User: A tryptophan sits just before the active-site cysteine pair of this thioredoxin from a Berkelbacteria bacterium. How does the antibody Fv meet it?

Target: MSHVTSVTDAEFSTKVLEASKTKPVVVDFWAEWCGPCVAMAPTLEAVSAQFSDQVSFYKHNVDEQPLSPQQYSVMSIPTLIFFKNGLPASQLVGLVEKETLIKQVEQLIG

Starting Fv: VH: QVQLVQSGSELKKPGASVRISCKASGYTFDKYFINWVRQAPGQGLEWMGWIFVKKAKTTYAQAFTGRFVFSLDTSVNTAYLQINSLEAGDTAVYYCARTDEEAGLAILYWGQGTLVTVSS VL: QSALTQPPSASGSPGQSVTISCTGTSSEVGSLDYVSWYQQHPGSAPKLIIYEVSKRPSGVPDRFSGSKSGNTASLTVSGLQAEDEADYYCSSIGRNNNLVFGGGTKLTVL

Modelled complex:
Amino acid sequence: MSHVTSVTDAEFSTKVLEASKTKPVVVDFWAEWCGPCVAMAPTLEAVSAQFSDQVSFYKHNVDEQPLSPQQYSVMSIPTLIFFKNGLPASQLVGLVEKETLIKQVEQLIG
Amino acid sequence: QVQLVQSGSELKKPGASVRISCKASGYTFDKYFINWVRQAPGQGLEWMGWIFVKKAKTTYAQAFTGRFVFSLDTSVNTAYLQINSLEAGDTAVYYCARTDEEAGLAILYWGQGTLVTVSS
Amino acid sequence: QSALTQPPSASGSPGQSVTISCTGTSSEVGSLDYVSWYQQHPGSAPKLIIYEVSKRPSGVPDRFSGSKSGNTASLTVSGLQAEDEADYYCSSIGRNNNLVFGGGTKLTVL
Repeated sequence: MSHVTSVTDAEFSTKVLEASKTKPVVVDFWAEWCGPCVAMAPTLEAVSAQFSDQVSFYKHNVDEQPLSPQQYSVMSIPTLIFFKNGLPASQLVGLVEKETLIKQVEQLIG
Repeated sequence: QVQLVQSGSELKKPGASVRISCKASGYTFDKYFINWVRQAPGQGLEWMGWIFVKKAKTTYAQAFTGRFVFSLDTSVNTAYLQINSLEAGDTAVYYCARTDEEAGLAILYWGQGTLVTVSS
Repeated sequence: QSALTQPPSASGSPGQSVTISCTGTSSEVGSLDYVSWYQQHPGSAPKLIIYEVSKRPSGVPDRFSGSKSGNTASLTVSGLQAEDEADYYCSSIGRNNNLVFGGGTKLTVL
């Protein structure tokens, strides 16, 4: 059962920005052709399962949904953007280690 | 049964071109990446790049961004590596290889390799 | 192209254990969480034996095991057999949407 679900440009304001005012949200900007994105998916799923009660995780396909990547200046993929209180709070660019992702999620929670 | 069957060995002169085929069977061809890997005689493995078949999206390792061209013919489930303006240093075995869907970038399935010999 | 360093050779006697290291000290290496190991006998294509640090594909005996610590991944071959004599390569994901292979280790069974 996946804890990382898709989010579209149309859903972004509601599922990411507004939702992050009560529960922090992590968004994985990715594409099918991005090898590192594909390789990182199991790591993201494991971390999302670990923190599912405290943080919501989404993935956002930049090929199909180009507006949010442009709005948040996503210049390369994978990029994880961490949202809290309706705003981007931090980001991780490029392929990341599980421990680094966990530490960033823990910081996001506070 | 996943198989990648490559074309046979080639003997070429410097300046010629060669095209290596890699025919895939036993799976849905457009779902995965096809990697190309070079191994010069007595040397290690060298990743040349990959192609994401569904979108025909290529990525080349920096050393291979000129004379090396990946392509596809999806009507016959075949990937191709073309090497233009062959040099003596291109003498190597060339492998096509597919990633596993559960292991991301791990390369579970390999072709048998194609030896290209470039000699004057 | 190799940002992963392996010893050029390793050896052991039948029944012993041998460990081969793979160290990623270059900024070109994104993470060792995605390390794979390949076995190659002379004249044959490489064969995947370990992926995602420690996982074995179906059909690979459990005497092959993998681990990582810090900047170093390790392949351990226990209960060494004559057929284990081969070249071994580590591989990981680079930072720039690429794969990196280590230089290879020739394992000799004495």

Advisor: Numbering is sequential along each chain, and residues without a VH or VL label are the target's. The tryptophan, W33, lies in a loop and contacts VH F33, VH F52 and VH K57. Its neighbour E32 forms a salt bridge with VH K54. Both chains meet the helix running from G35 to T43, and VL also reaches the loop holding L95 and E97. All structures and effects here are computed, and none is measured experimentally.

User: What does VL P57L/I93V do?

Advisor: It is expected to help, and becomes the running best. VL V93, in CDR-L3, packs against P36 and L95 as isoleucine does, with one carbon fewer. VL position 57 has no stable target contact before or after, so the contacts do not explain the gain.

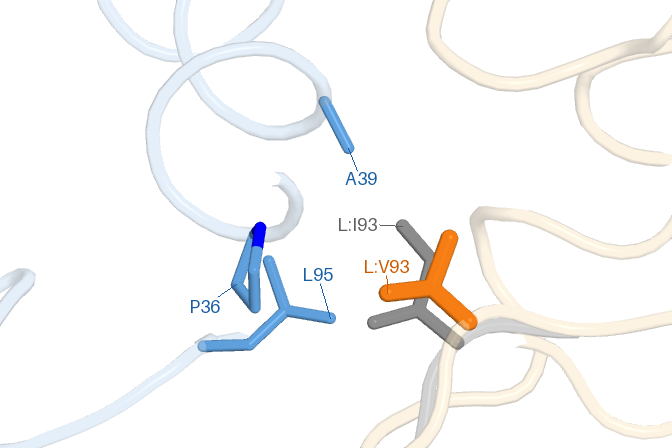
VL I93V near P36, A39 and L95, with the old side chain gray, the new one orange and target residues blue. Each close-up shows one of several predicted models, with close polar atoms joined by dashes; the text counts only contacts that most of the models share.

User: And VH F33R/VL Y34H on top of that?

Advisor: This mutant is predicted to be strongly deleterious, with no reliable binding pose. In the running best, VH F33 rests against W33, while VL Y34, in CDR-L1, lies on A39, M40 and L95 and hydrogen-bonds to T43. A charged arginine and a shorter, polar histidine probably suit these nonpolar surfaces poorly.

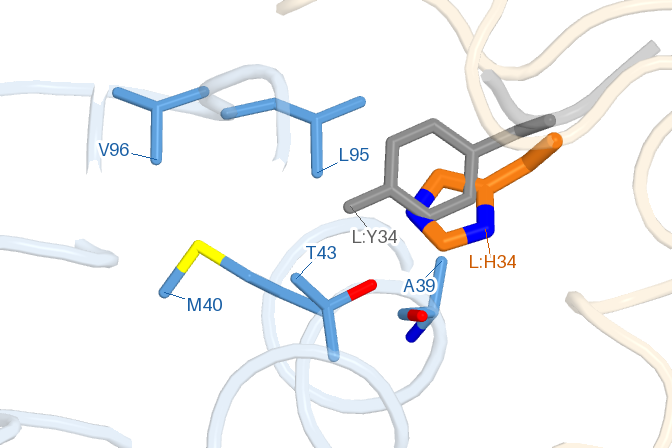
VL Y34H laid onto the earlier pose, near A39, M40, T43 and L95.

User: What about nonpolar residues there, VH F33L/VL Y34V?

Advisor: They are expected to hurt badly, again leaving the pose uncertain. Hydrophobicity alone seems insufficient: both rings are gone, and valine has neither the reach of VL Y34 nor its hydroxyl for T43.

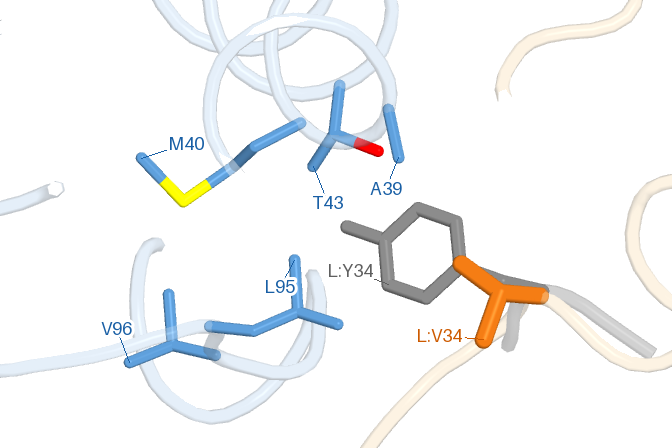
VL Y34V laid onto the earlier pose, near A39, M40, T43 and L95.

User: How does VH F52N/VL N97L fare?

Advisor: It is predicted to be highly deleterious, and no dependable complex emerges. Asparagine removes the CDR-H2 ring that covers E32 and W33. In CDR-L3, VL N97 touches P36 and hydrogen-bonds to the G35 backbone, a bond leucine's side chain cannot make. Either loss could be responsible.

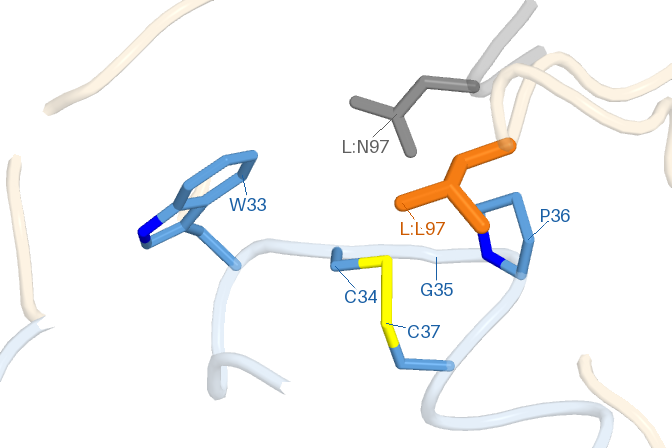
VL N97L laid onto the earlier pose, near W33, G35 and P36.

User: And VH F52S/VL Y34M?

Advisor: Those substitutions are expected to hurt greatly, and the Fv cannot be placed with confidence. Serine is probably too small to cover E32 and W33, while methionine offers nonpolar bulk without the tyrosine's ring or hydroxyl.

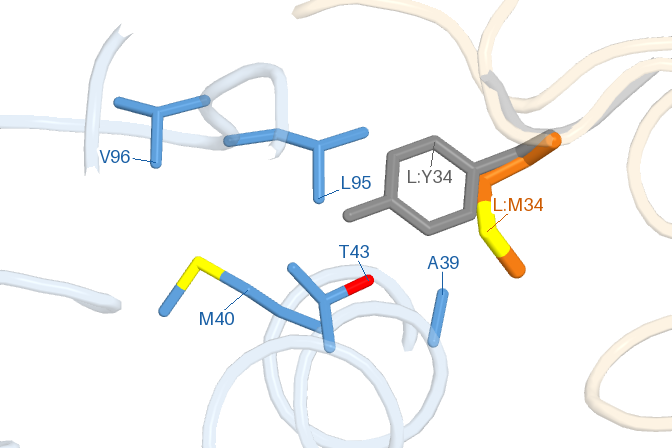
VL Y34M laid onto the earlier pose, near A39, M40, T43 and L95.

User: What happens with VH K57Q/VL N97S?

Advisor: The pair is predicted to be deleterious. VH Q57 keeps lysine's contact with W33. VL S97 still touches P36 but loses the hydrogen bond to the G35 backbone, perhaps because serine is too short. That is the visible loss, though the glutamine may also contribute.

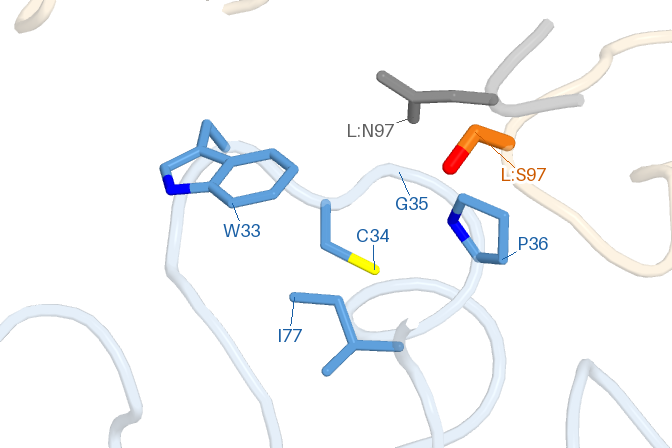
VL N97S near W33, G35 and P36.

User: What about VH F33L/L105I?

Advisor: This is expected to hurt. VH L33 still meets W33, and VH I105, in CDR-H3, adds V38 to leucine's contacts with G35 and A39. Other contacts form, including VL E52 with P42, but the VH K54 salt bridge to E32 and the VL Y34 bond to T43 disappear. Since VH F33L keeps a pose here, the earlier collapse probably owes something to VL Y34V.

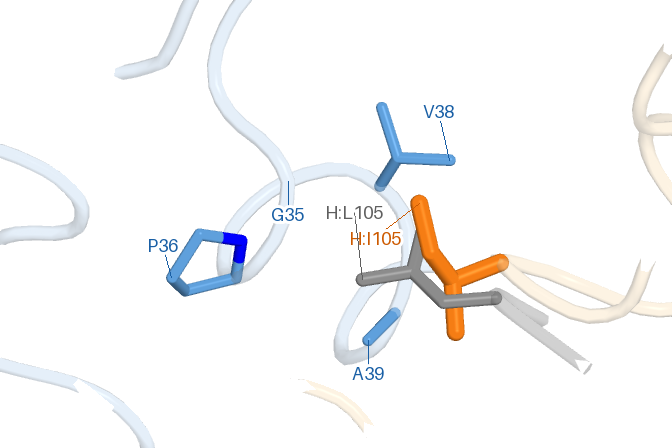
VH L105I near G35, V38 and A39.

User: And VH E101N/VL R95N?

Advisor: It is predicted to be strongly beneficial and takes over as the running best. Neither original CDR3 residue holds a steady target contact. Now VH N101 packs against V38, and VL N95 hydrogen-bonds to the backbone of the target's L95. Framework residue VL K68 gains a salt bridge to E97 and VL N97 a bond to the W33 backbone, while VH K55 loses its salt bridge to D63. Compact neutral amides plausibly fit these uncharged spots better than longer, charged side chains, though their separate shares are unknown.

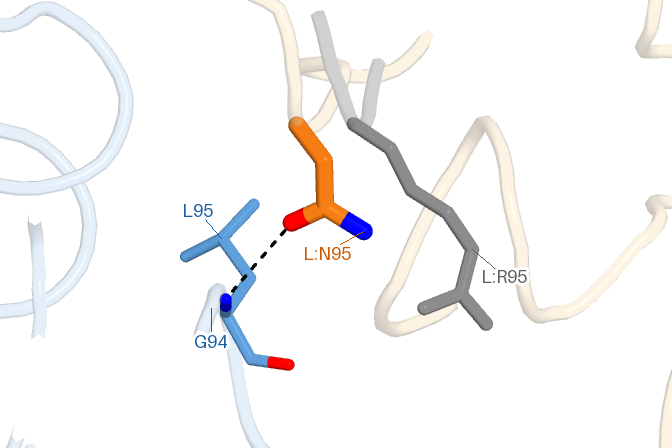
VL R95N near the target's G94 and L95.

User: From there, what does VH K54R/VL N97D do?

Advisor: The mutant is expected to hurt. VH R54 keeps the salt bridge to E32 but loses lysine's packing against it. VL D97 retains G35 and P36 yet drops the bond to the W33 backbone, possibly because aspartate lacks asparagine's hydrogen-bond donor. The links from VL K68 to E97 and VL N95 to L95 also go.

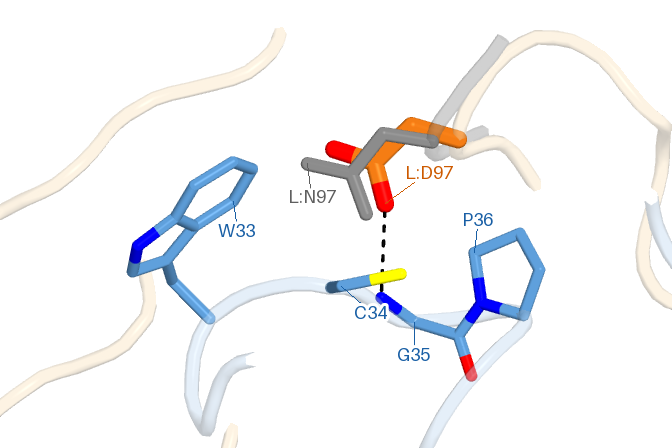
VL N97D near W33, G35 and P36.

User: How about VH Y32H/F52Y?

Advisor: These are predicted to be beneficial, giving a new running best. VH Y52 preserves the ring's packing on E32 and W33 and adds a hydrogen bond to E32, a natural partner for a hydroxyl. VH position 32, in CDR-H1, has no lasting target contact either way. The tyrosine is thus the likelier cause, although it is not tested alone.

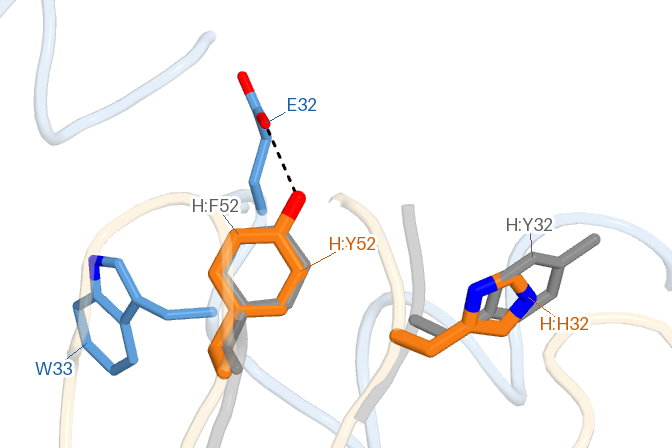
VH F52Y and VH Y32H, with the target's E32 and W33.

User: And VH Y52T/VL G94R?

Advisor: Expect this to hurt severely, with no trustworthy pose predicted. Threonine has a hydroxyl but lacks the ring that lies on E32 and W33. VL G94 only grazes P36 and L95, and an arginine there may crowd them.

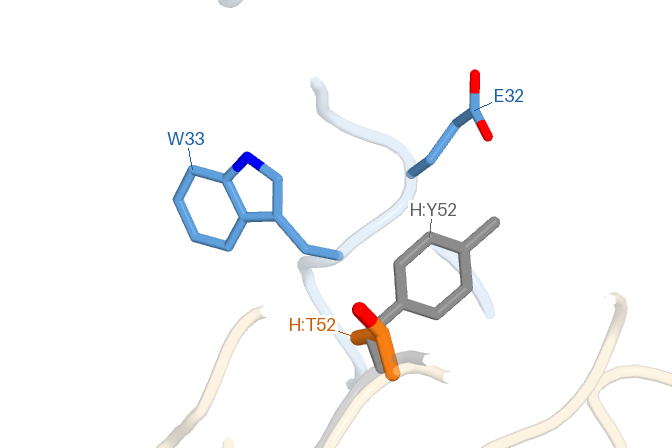
VH Y52T laid onto the earlier pose, near E32 and W33.

User: What of VH L105I/VL V93D?

Advisor: That combination is predicted to be very deleterious. VH I105 contacts P36 and L95 in place of G35 and A39, while VL D93 meets L95 in place of P36, suggesting a shifted pose. Some contacts appear, but VH N101 leaves V38, VL Y34 leaves M40, and the VL L32 backbone loses its bond to E97. A carboxylate against this nonpolar patch is probably costly.

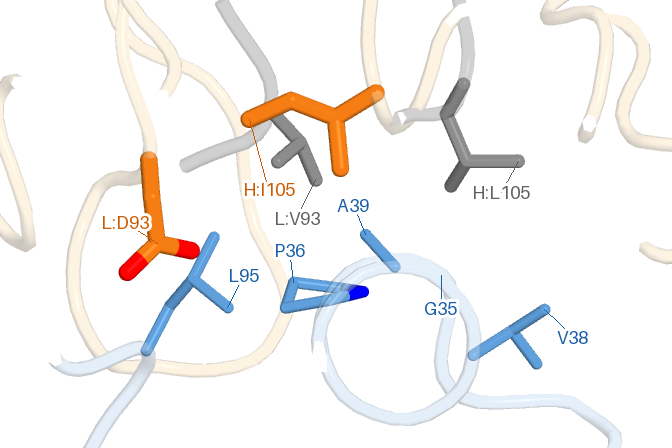
VH L105I and VL V93D near G35, P36, A39 and L95.

User: What does VH F33L/VL Y34M do in this background?

Advisor: It is expected to hurt a great deal, and the pose becomes unreliable. The mutant gives up the VH ring against W33 and G35 along with the VL ring against A39, M40 and L95. Methionine also cannot replace the hydroxyl's bond to T43.

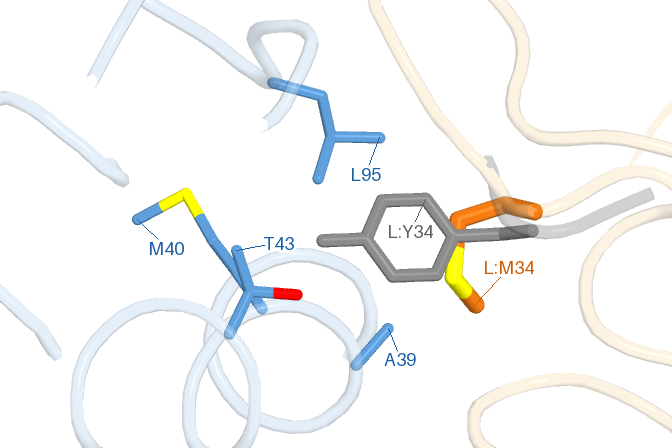
VL Y34M laid onto the earlier pose, near A39, M40, T43 and L95.

User: And VL V93Y/N95L?

Advisor: The predicted effect is strongly deleterious. VL Y93 extends beyond P36 to A39 and L95, but VL L95 has no stable contact, so the asparagine's backbone bond is lost. VH N101 gives way to VH L105 at V38, and VL L32 loses its bond to E97. The larger ring may displace its neighbours despite touching more of the target.

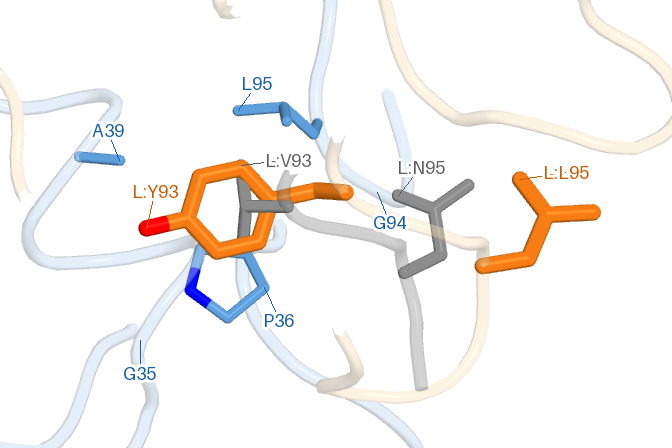
VL V93Y and VL N95L near P36, A39 and the target's G94 and L95.

User: How does VH K54Y/VL Y34S compare?

Advisor: It is expected to hurt. VH Y54 only brushes E32 and has no charge for the salt bridge. VL S34 scarcely reaches A39 and loses M40, T43 and L95, while VL S31 also comes off L95. A pose survives, so the Fv can be modelled on the target without VL Y34, though less favorably in this mutant.

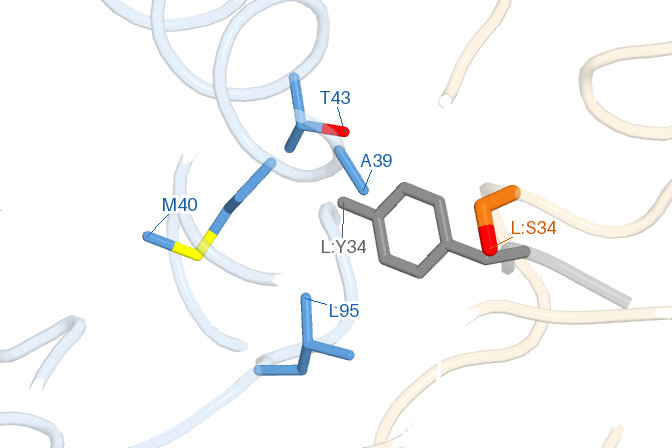
VL Y34S near A39, M40, T43 and L95.

User: What about VL G30L/D33R?

Advisor: This CDR-L1 pair is predicted to be deleterious. VL D33 sits near the like-charged E97, but it also packs against it and hydrogen-bonds to the K98 backbone. VL R33 bonds to T43 instead of pairing with E97, and VL Y34 loses both T43 and M40. VL L30 lacks glycine's light touch on L95, V96 and E97, and the VL L32 bond to E97 goes. The aspartate's backbone bond may be worth its repulsion, or the loop may need its glycine.

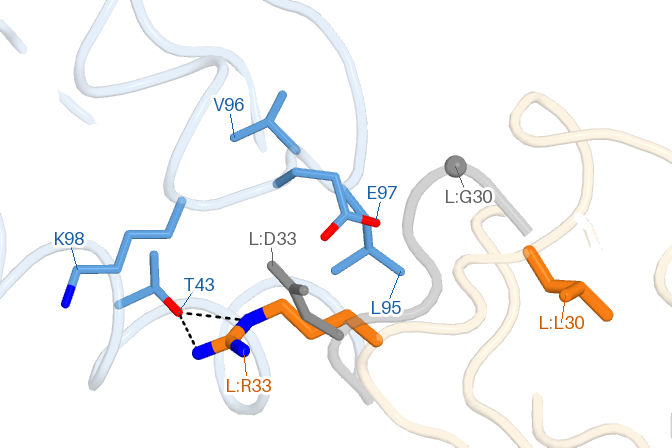
VL D33R and VL G30L near T43, L95, E97 and K98.

User: And VH G104Y/VL N97W?

Advisor: Together they are expected to hurt heavily, yielding no credible pose. VH G104 lies just at the edge of A39, and VL N97 bonds to the W33 and G35 backbone beside P36. Large rings may not fit so near the helix, and tryptophan is unlikely to reproduce the amide's bonds.

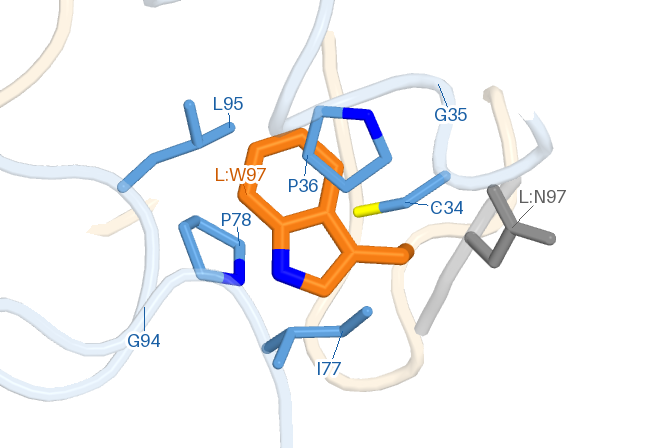
VL N97W laid onto the earlier pose, near C34, G35, P36 and I77.

User: What does VL S31H/L32I do?

Advisor: It is predicted to be deleterious. VL H31 gains a bond to the L95 backbone but loses serine's hydrogen bond to E97 and its contact with V96. VL I32 keeps the backbone bond to E97. VL Y34 picks up the V96 backbone and VH L105 moves from A39 to V38, but the VL K68 salt bridge breaks. The weaker hold on E97 may outweigh the gains.

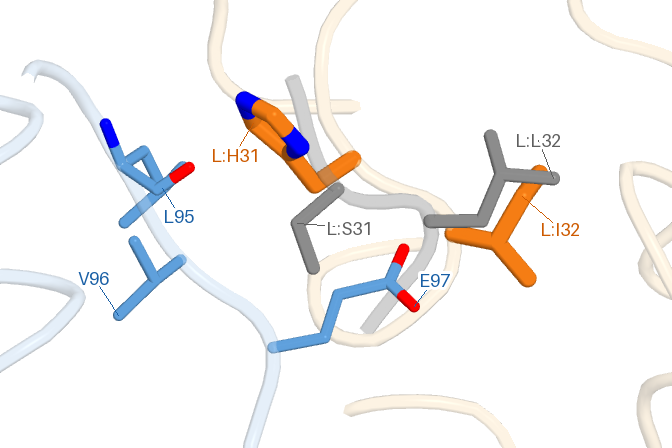
VL S31H and VL L32I near L95, V96 and E97.

User: Which design is best overall, and what does this target want?

Advisor: The best carries VH Y32H/F52Y/E101N and VL P57L/I93V/R95N. It is predicted to be far better than the start, with a confidently modelled interface.

Final Fv: VH: QVQLVQSGSELKKPGASVRISCKASGYTFDKHFINWVRQAPGQGLEWMGWIYVKKAKTTYAQAFTGRFVFSLDTSVNTAYLQINSLEAGDTAVYYCARTDNEAGLAILYWGQGTLVTVSS VL: QSALTQPPSASGSPGQSVTISCTGTSSEVGSLDYVSWYQQHPGSAPKLIIYEVSKRLSGVPDRFSGSKSGNTASLTVSGLQAEDEADYYCSSVGNNNNLVFGGGTKLTVL

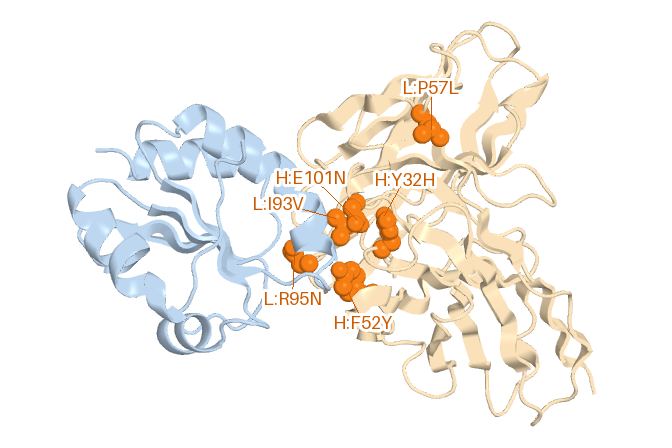
The whole final complex, with the target pale blue, the binder pale orange and side chains that differ from the start as orange spheres.

Because the substitutions come in pairs, preferences at single positions are inferences. Around E32 and W33, the predictions favor aromatic rings at VH 33 and VH 52, with tyrosine at the latter, and lysine at VH 54. Across P36, A39, M40 and L95 they favor nonpolar packing from VH L105, a compact VL V93 and VL Y34, whose hydroxyl reaches T43.

Asparagine is favored at VL 95 and VL 97, where it bonds to exposed target backbone, and at VH 101 beside V38. E97 is best met by VL S31, the VL L32 backbone and VL K68, with VL D33 holding the K98 backbone.

The predictions argue against removing the interface rings, placing charge at VL 93, adding bulk at VL 93, VL 97 or the nearby glycines, and trading established hydrogen bonds and salt bridges for extra packing.